Designing a minibinder for a YdhG-like protein

The target is a YdhG-like domain-containing protein from the Terrabacteria group.

Target sequence: MATKSKNDSAAVEAYLATLPQNEQDALESLRRLIKETVPQVEERISYGTTVMFSLGHDLVGFVSQKKHLSFFTASPKLAAAMKDEITKTHKVSGATIHFTPDNPLPTPLVEKIIKARLSENKASRRLNNGLEA

Starting binder sequence: SIRDQAKAIVEAYKDLEPSNQFMQELQDKLHILAALIEDLEEAEGGGEPSEEDVEKYRAALQELEDFLEGQENDPVRDELLEKIRAALQ

Predicted structure:
């Protein structure tokens, strides 16, 4: 089953280049971590200026906002389950974690979220394969 | 306002129980949209969205419209498309 690739690293790089240097550095670090965690991940610009990472499904994403950076888990249940851990250092809003260049997301936290999202995505593929098969 | 229309759309659909891959993917997108709306609204302080922010709401709804148009017919898809198209007019 072929999925149309939406990968557009050039668009992601262009978006990041428009940001202040400190935000650019922080988001490049996060982008690198995501791509290292999921080497086959596709990245694109979605929702206007949101950088979305997907592997068949949307996994995680990030965007620069006026007062902070946002990391999207795309799963309020996952964010709620990890809320006590996250709120020790960062604000959670629904399915989103707010952070700043001066208070980046810890590497283990990001990896844990991505792996949980991959598990959720795997369950969704089972549903799709049942419909397709 | 387009903010109010976007909020109404998200609140009407974000809590639907996903029963298939389409509904799960829709739920993920609605939660991303809900988060974007919350962030924009916080900066707006309850006032009118700036022209820049109006464009962000429109872009987000357009992305959701494009996703839905690519899906097979479904009552939720069709109903949501109607609401999004009305908001984008």
């Amino acid at each position: 089953m072929a999925t149309k690739s939406k990968n557009d690293s050039a668009a992601v790089e262009a978006y990041l280049a428009t940001l202040p240097q400190n935000e650019q550095d922080a988001l490049e670090s996060l982008r690198r971590l995501i791509k290292e965690t999921v080497p086959q991940v596709e990245e694109r610009i979605s929702y206007g200026t949101t950088v979305m990472f997907s592997l068949g499904h949307d996994l995680v994403g990030f965007v620069s906002q006026k007062k902070h950076l946002s990391f999207f888990t795309a799963s309020p249940k996952l964010a709620a389950a990890m809320k006590d851990e996250i709120t020790k250092t960062h604000k959670v809003s629904g399915a989103t974690i707010h952070f700043t260049p001066d208070n980046p997301l810890p590497t283990p936290l990001v990896e844990k979220i991505i792996k949980a999202r991959l598990s959720e995505n795997k369950a969704s593929r089972r549903l799709n394969n049942g419909l397709e098969a | 306002s387009i903010r109010d229309q976007a909020k109404a759309i998200v609140e009407a659909y974000k809590d639907l129980e996903p029963s298939n891959q389409f509904m799960q993917e829709l739920q993920d997108k609605l939660h991303i949209l809900a988060a974007l709306i919350e962030d924009l609204e916080e900066a707006e302080g309850g006032g009118e969205p700036s022209e820049e922010d109006v464009e962000k709401y429109r872009a987000a709804l357009q992305e959701l419209e494009d996703f839905l148009e690519g899906q097979e017919n479904d009552p939720v898809r069709d109903e949501l498309l109607e609401k999004i198209r009305a908001a984008l007019q």

All structures and binding effects here are computed, not measured, and may be mistaken.

What comes of changing the binder's glutamine 21 to serine and leucine 40 to tyrosine, both in helix 2? The variant ranks better than the start, and both replacements are kept. Gln21 hydrogen-bonds to target His57, whereas the shorter Ser21 bonds to target Asn128. Tyr40, like the leucine, only grazes the target. Either replacement could be responsible.

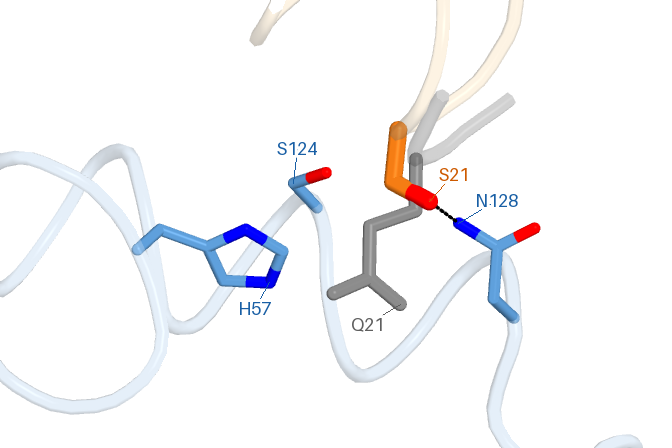
Glutamine 21 to serine, with the old side chain gray, the new one orange, and target His57, Ser124 and Asn128 blue. Here and below, any dashes link polar atoms that lie close in one sampled model; the description keeps to bonds found in a majority of the models.

How does this design respond to changing aspartate 39 to glycine in helix 2 and lysine 56 to isoleucine in helix 3? The modelled interface improves, and both carry forward. Position 39 gives up its hydrogen bond to target Gln65, which now bonds to the binder's Leu36 backbone, perhaps because glycine makes room. Ile56 rests against target Thr49, where lysine had no lasting contact. Binder Tyr40 and Glu42 also gain hydrogen bonds to target Thr49 and His68, respectively.

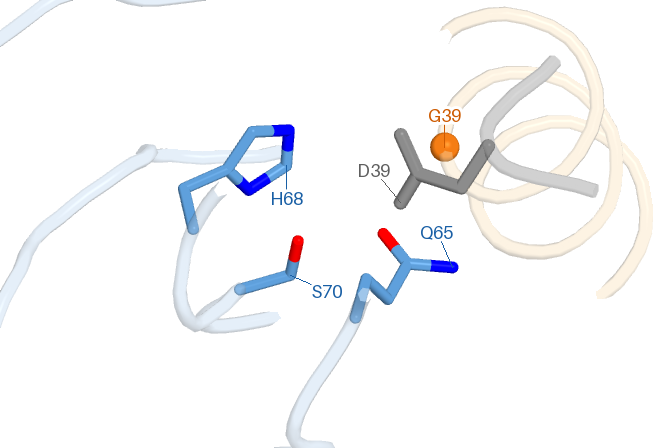
Aspartate 39 to glycine, beside target Gln65, His68 and Ser70.

What about lysine 29 to alanine with alanine 43 to glutamate, both in helix 2? This ranks far below the best design so far. Ala29 touches target Tyr47 but cannot keep lysine's salt bridge to target Asp58. Glu43 bonds to the backbone of target Lys67, while its neighbor Glu42 lets go of target His68. The losses may outweigh the gains.

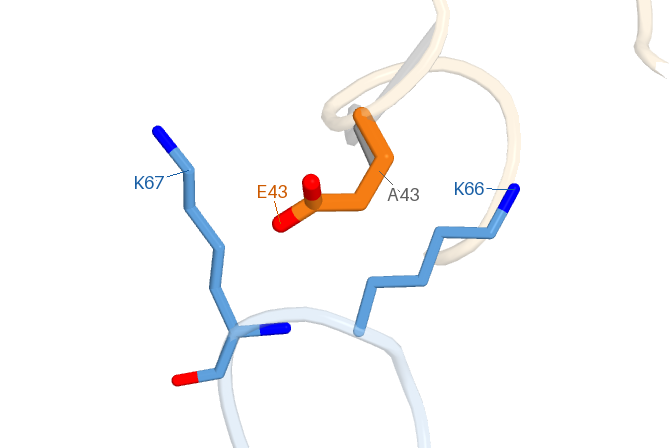
Alanine 43 to glutamate, beside target Lys66 and Lys67.

Midway along helix 2, what follows from isoleucine 32 to arginine and leucine 36 to glutamate? The modelled interface deteriorates sharply. Ile32 nestles among target Tyr47, Met52, Phe72 and Ala74, and Leu36 shares that phenylalanine. The replacements find hydrogen bonds to target Ser46 and Thr50, but burying charges in this hydrophobic patch is probably costly, and Arg32 approaches the target's positive Arg44.

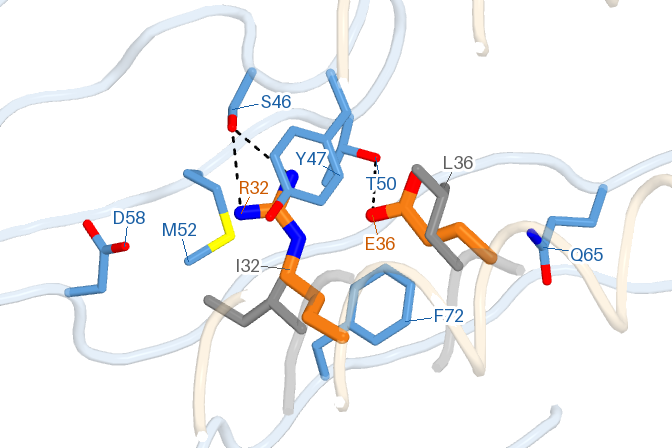
Isoleucine 32 to arginine and leucine 36 to glutamate, among target Ser46, Tyr47, Thr50, Met52 and Phe72.

How does isoleucine 32 to tyrosine fare alongside glutamate 42 to glutamine? It ranks far worse. The binder cannot be placed reliably, so contacts offer no explanation. Tyrosine may be too bulky for isoleucine's niche.

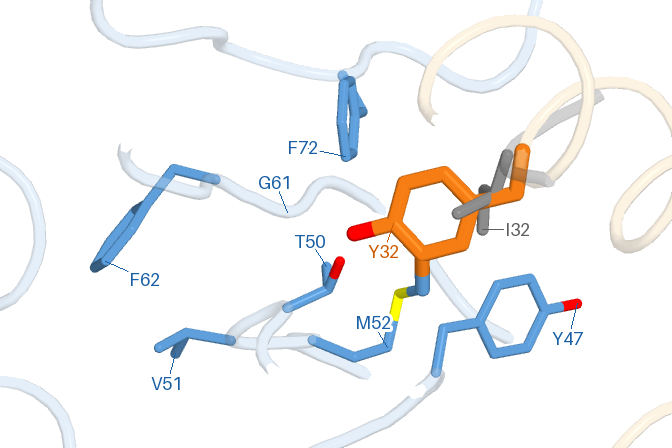
Isoleucine 32 to tyrosine, near target Tyr47, Met52 and Phe72.

What is the effect of histidine 31 to leucine and glutamate 42 to aspartate in helix 2? The pair is expected to reduce affinity. Leu31 meets target Pro76 as histidine does. Asp42, plausibly too short, loses glutamate's hydrogen bonds with target Lys67 and His68.

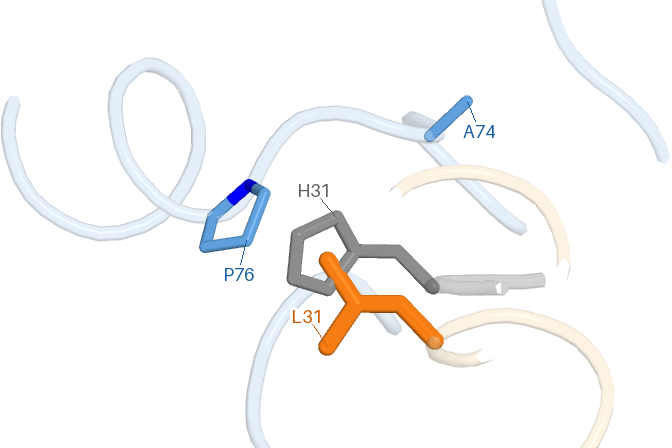
Histidine 31 to leucine, beside target Ala74 and Pro76.

Where does a variant with glycine 39 to threonine and glutamate 42 to tyrosine rank? It ranks much lower. Thr39 presses against target Gln65, whose bond to the binder's Leu36 backbone disappears, suggesting crowding. Tyr42 also forfeits glutamate's hydrogen bonds and merely brushes target Lys91.

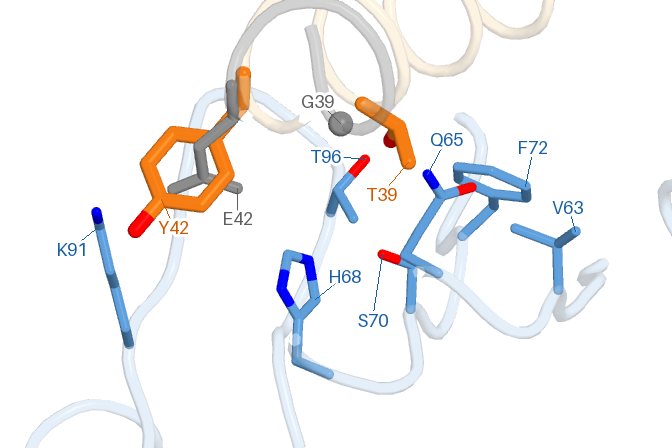
Glycine 39 to threonine and glutamate 42 to tyrosine, near target Gln65, His68 and Lys91.

What happens with isoleucine 32 to proline and, in helix 3, glutamate 63 to valine? The variant ranks far worse, and its modelled position is uncertain. Proline probably disturbs helix 2, while valine cannot reproduce Glu63's salt bridge to target Arg44 or its hydrogen bonds to target Ser46 and Tyr47.

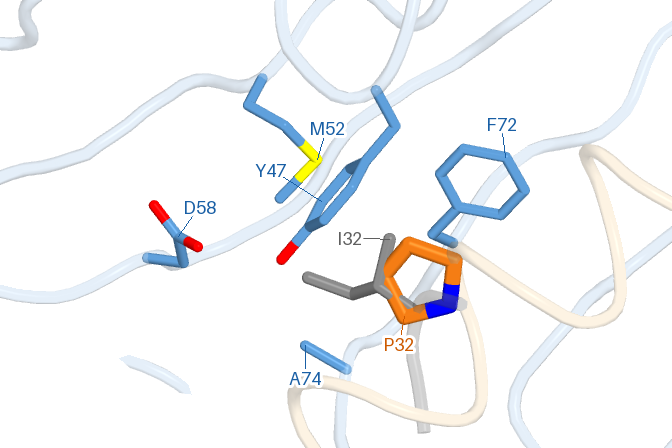
Isoleucine 32 to proline, among target Tyr47, Met52, Phe72 and Ala74.

Early in helix 2, what do glutamine 24 to arginine and aspartate 28 to glycine do? They are expected to enhance affinity, and both are retained. Arg24 turns a simple contact with target Ser124 into a hydrogen bond. Gly28 surrenders a salt bridge to target Arg117, yet binder Gln27 and His31 now reach target Pro76 and Ala95, respectively. Removing a side chain may let the helix settle differently.

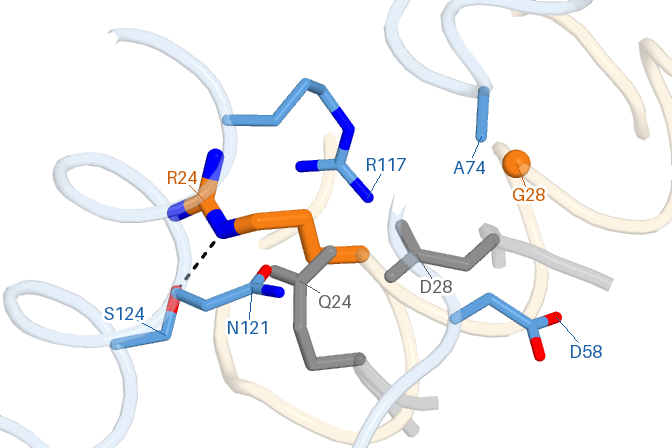
Glutamine 24 to arginine and aspartate 28 to glycine, near target Ala74, Arg117 and Ser124.

How about serine 19 to glutamate, in a loop, with leucine 36 to phenylalanine? The modelled interface deteriorates greatly. Neither residue at 19 holds a target contact. Phe36 leans toward target Tyr47 and Gly48, losing leucine's contact with target Phe72 and its backbone bond to target Gln65. The ring seems a poor fit.

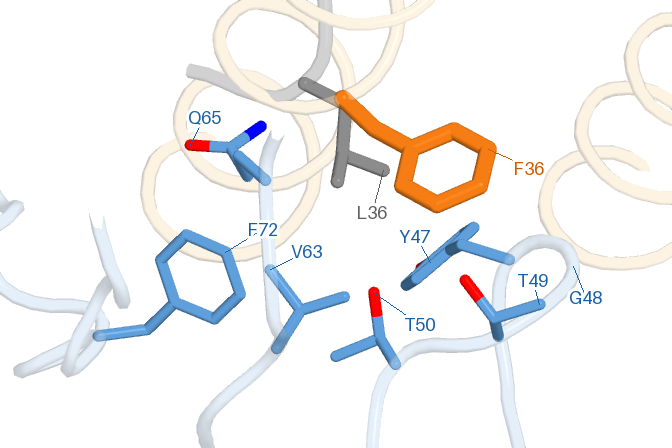
Leucine 36 to phenylalanine, among target Tyr47, Gly48, Gln65 and Phe72.

What does glycine 39 to leucine do alone? It ranks far lower. Like threonine, Leu39 lies against target Gln65 and costs the binder's Leu36 its backbone bond. Binder Glu38 also loses its hydrogen bond to target Ser93. This single replacement supports the inference that position 39 has little room.

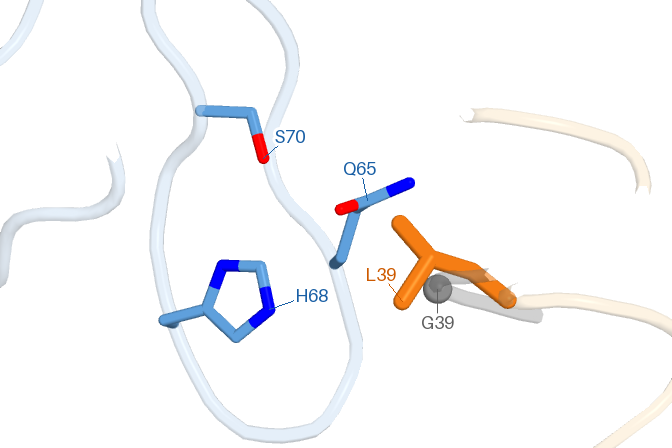
Glycine 39 to leucine, beside target Gln65, His68 and Ser70.

What results from histidine 31 to methionine with glutamate 63 to glutamine? Predicted affinity falls steeply. Neutral Gln63 preserves the hydrogen bonds but not the salt bridge to target Arg44. Met31 keeps target Pro76 but loses target Ala95. Either loss could matter.

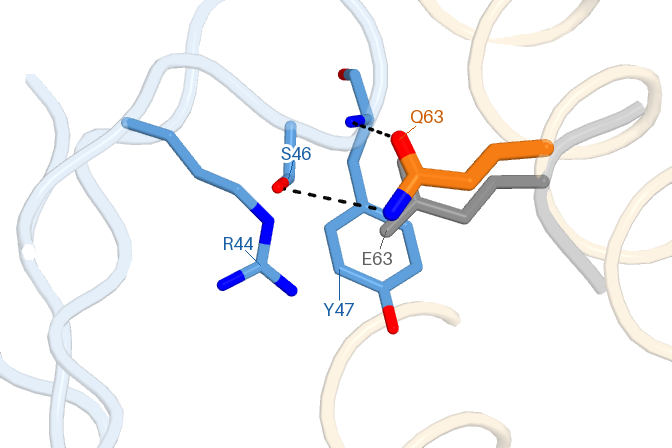
Glutamate 63 to glutamine, beside target Arg44, Ser46 and Tyr47.

How does leucine 36 to tyrosine fare by itself? It ranks much worse. Tyr36 adds hydrogen bonds to the target's Thr49 and Tyr47 backbone but leaves target Phe72, and binder Tyr40 and Ile56 both lose their hold on that threonine. The new bonds apparently cannot repay the disturbed packing.

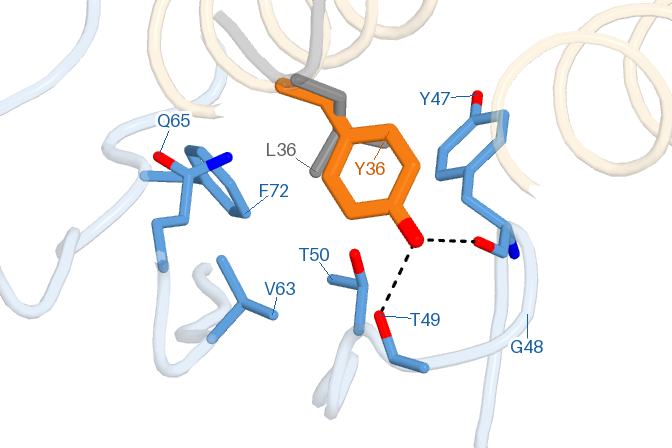
Leucine 36 to tyrosine, among target Tyr47, Thr49, Val63 and Phe72.

What if the replacements are isoleucine 32 to valine and isoleucine 56 to valine? The ranking is about unchanged, and the isoleucines stay. Val32 loses target Met52 and Val56 loses target Thr49. Val32 still touches target Tyr47 and Phe72, which may explain the tolerance.

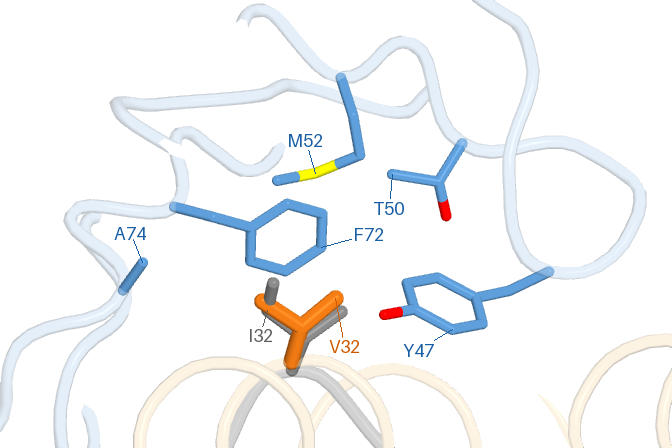
Isoleucine 32 to valine, among target Tyr47, Met52 and Phe72.

What comes of alanine 35 to glycine in helix 2? The variant ranks higher and becomes the best design so far. Alanine sits against target Phe72 and Thr96, which glycine only skims. Binder Ile32 regains target Ala74 and binder Glu42 regains target His68, although Arg24 loses its bond to target Ser124. Dropping the methyl group may allow a closer fit nearby.

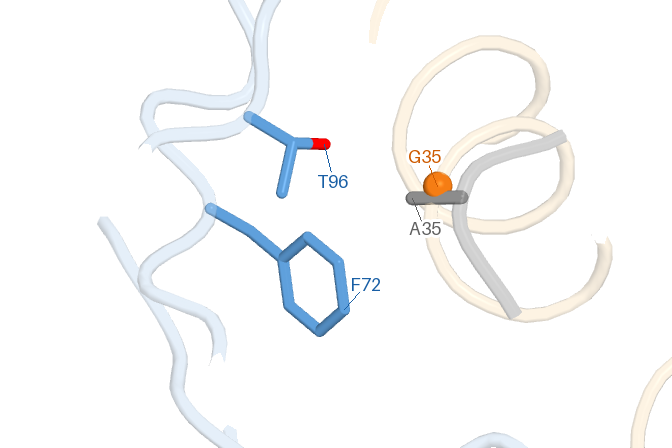
Alanine 35 to glycine, beside target Phe72 and Thr96.

Do glutamine 27 to lysine in helix 2 and glutamate 55 to arginine in helix 3 shift the ranking? It stays roughly level, and neither is adopted. Lys27 touches target Pro76 as glutamine does, and position 55 has no stable partner either way.

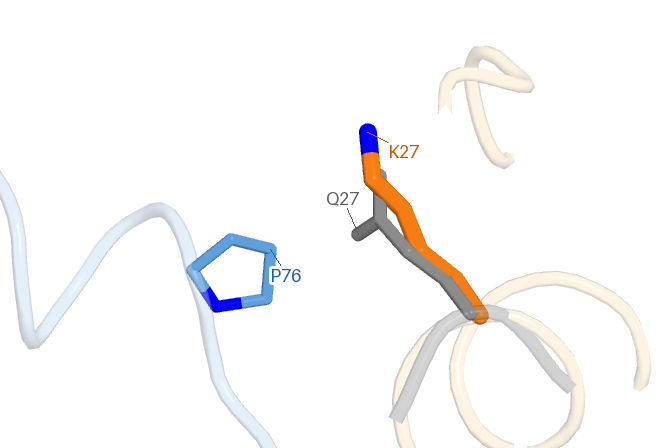
Glutamine 27 to lysine, beside target Pro76.

What about leucine 36 to serine with glutamate 38 to lysine? The variant ranks lower. Ser36 retains the backbone bond to target Gln65 but loses hydrophobic contact with target Val63 and Phe72. Lys38 still bonds to target Ser93, so lost packing is the likelier cause, though the charge reversal may contribute.

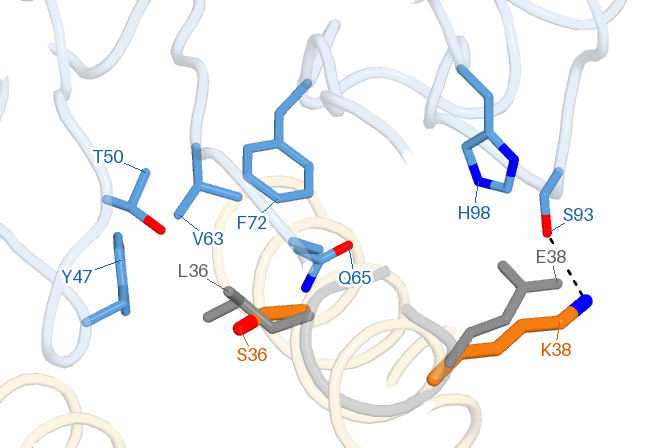
Leucine 36 to serine and glutamate 38 to lysine, near target Val63, Gln65, Phe72 and Ser93.

How do glutamate 42 to tryptophan and, in helix 3, alanine 60 to isoleucine fare? Expected affinity hardly moves, and neither is kept. Trp42 trades a hydrogen bond with target His68 for contact with target Lys67. Ile60, like alanine, meets target Tyr47. Binder Leu33 and Ala59 join it there while Ile56 leaves target Thr49, so gains and losses may cancel.

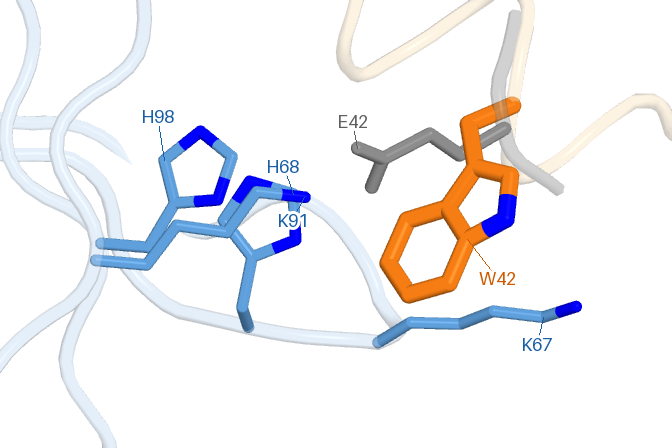
Glutamate 42 to tryptophan, near target Lys67 and His68.

The best design overall ranks far above the start and has a confidently predicted interface. Its new residues are Ser21, Arg24, Gly28, Gly35, Gly39, Tyr40 and Ile56.

Final sequence: SIRDQAKAIVEAYKDLEPSNSFMRELQGKLHILAGLIEGYEEAEGGGEPSEEDVEIYRAALQELEDFLEGQENDPVRDELLEKIRAALQ

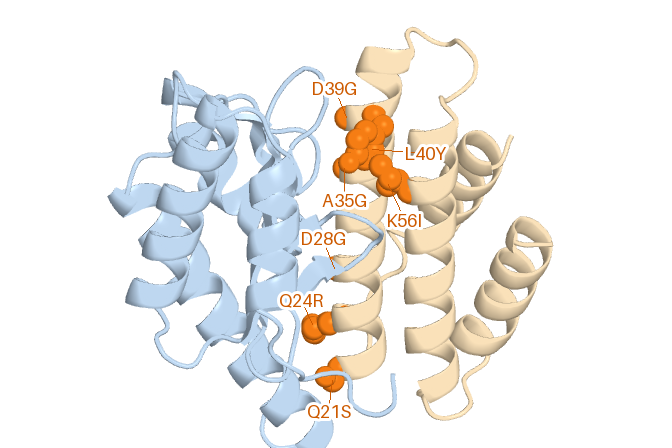
The final complex, with the target pale blue, the binder pale orange, and side chains that differ from the start as orange spheres.

The predictions favor a binder with medium-sized aliphatic side chains at the center of helix 2: isoleucine or valine at 32 against target Tyr47 and Phe72, and leucine at 36 against target Val63 and Phe72. Around them they favor glycine at 35 and 39, with the backbone of 36 free to bond to target Gln65. Glycine also appears to suit 28, though it is tested only alongside Arg24.

Farther out, the favored design pairs binder Lys29 with target Asp58, His31 with target Pro76, Glu38 with target Ser93, Glu42 with target His68, and both Tyr40 and Ile56 with target Thr49. Binder Glu63 bonds to target Ser46 and Tyr47, although its salt bridge is absent from the final model. Support for these outer positions is less direct, since it comes from paired replacements.

The predictions most clearly disfavor bulk at 39 and aromatic rings at 36. Paired replacements also argue against arginine, tyrosine or proline at 32, glutamate or serine at 36, and removing the charge at 29 or 63.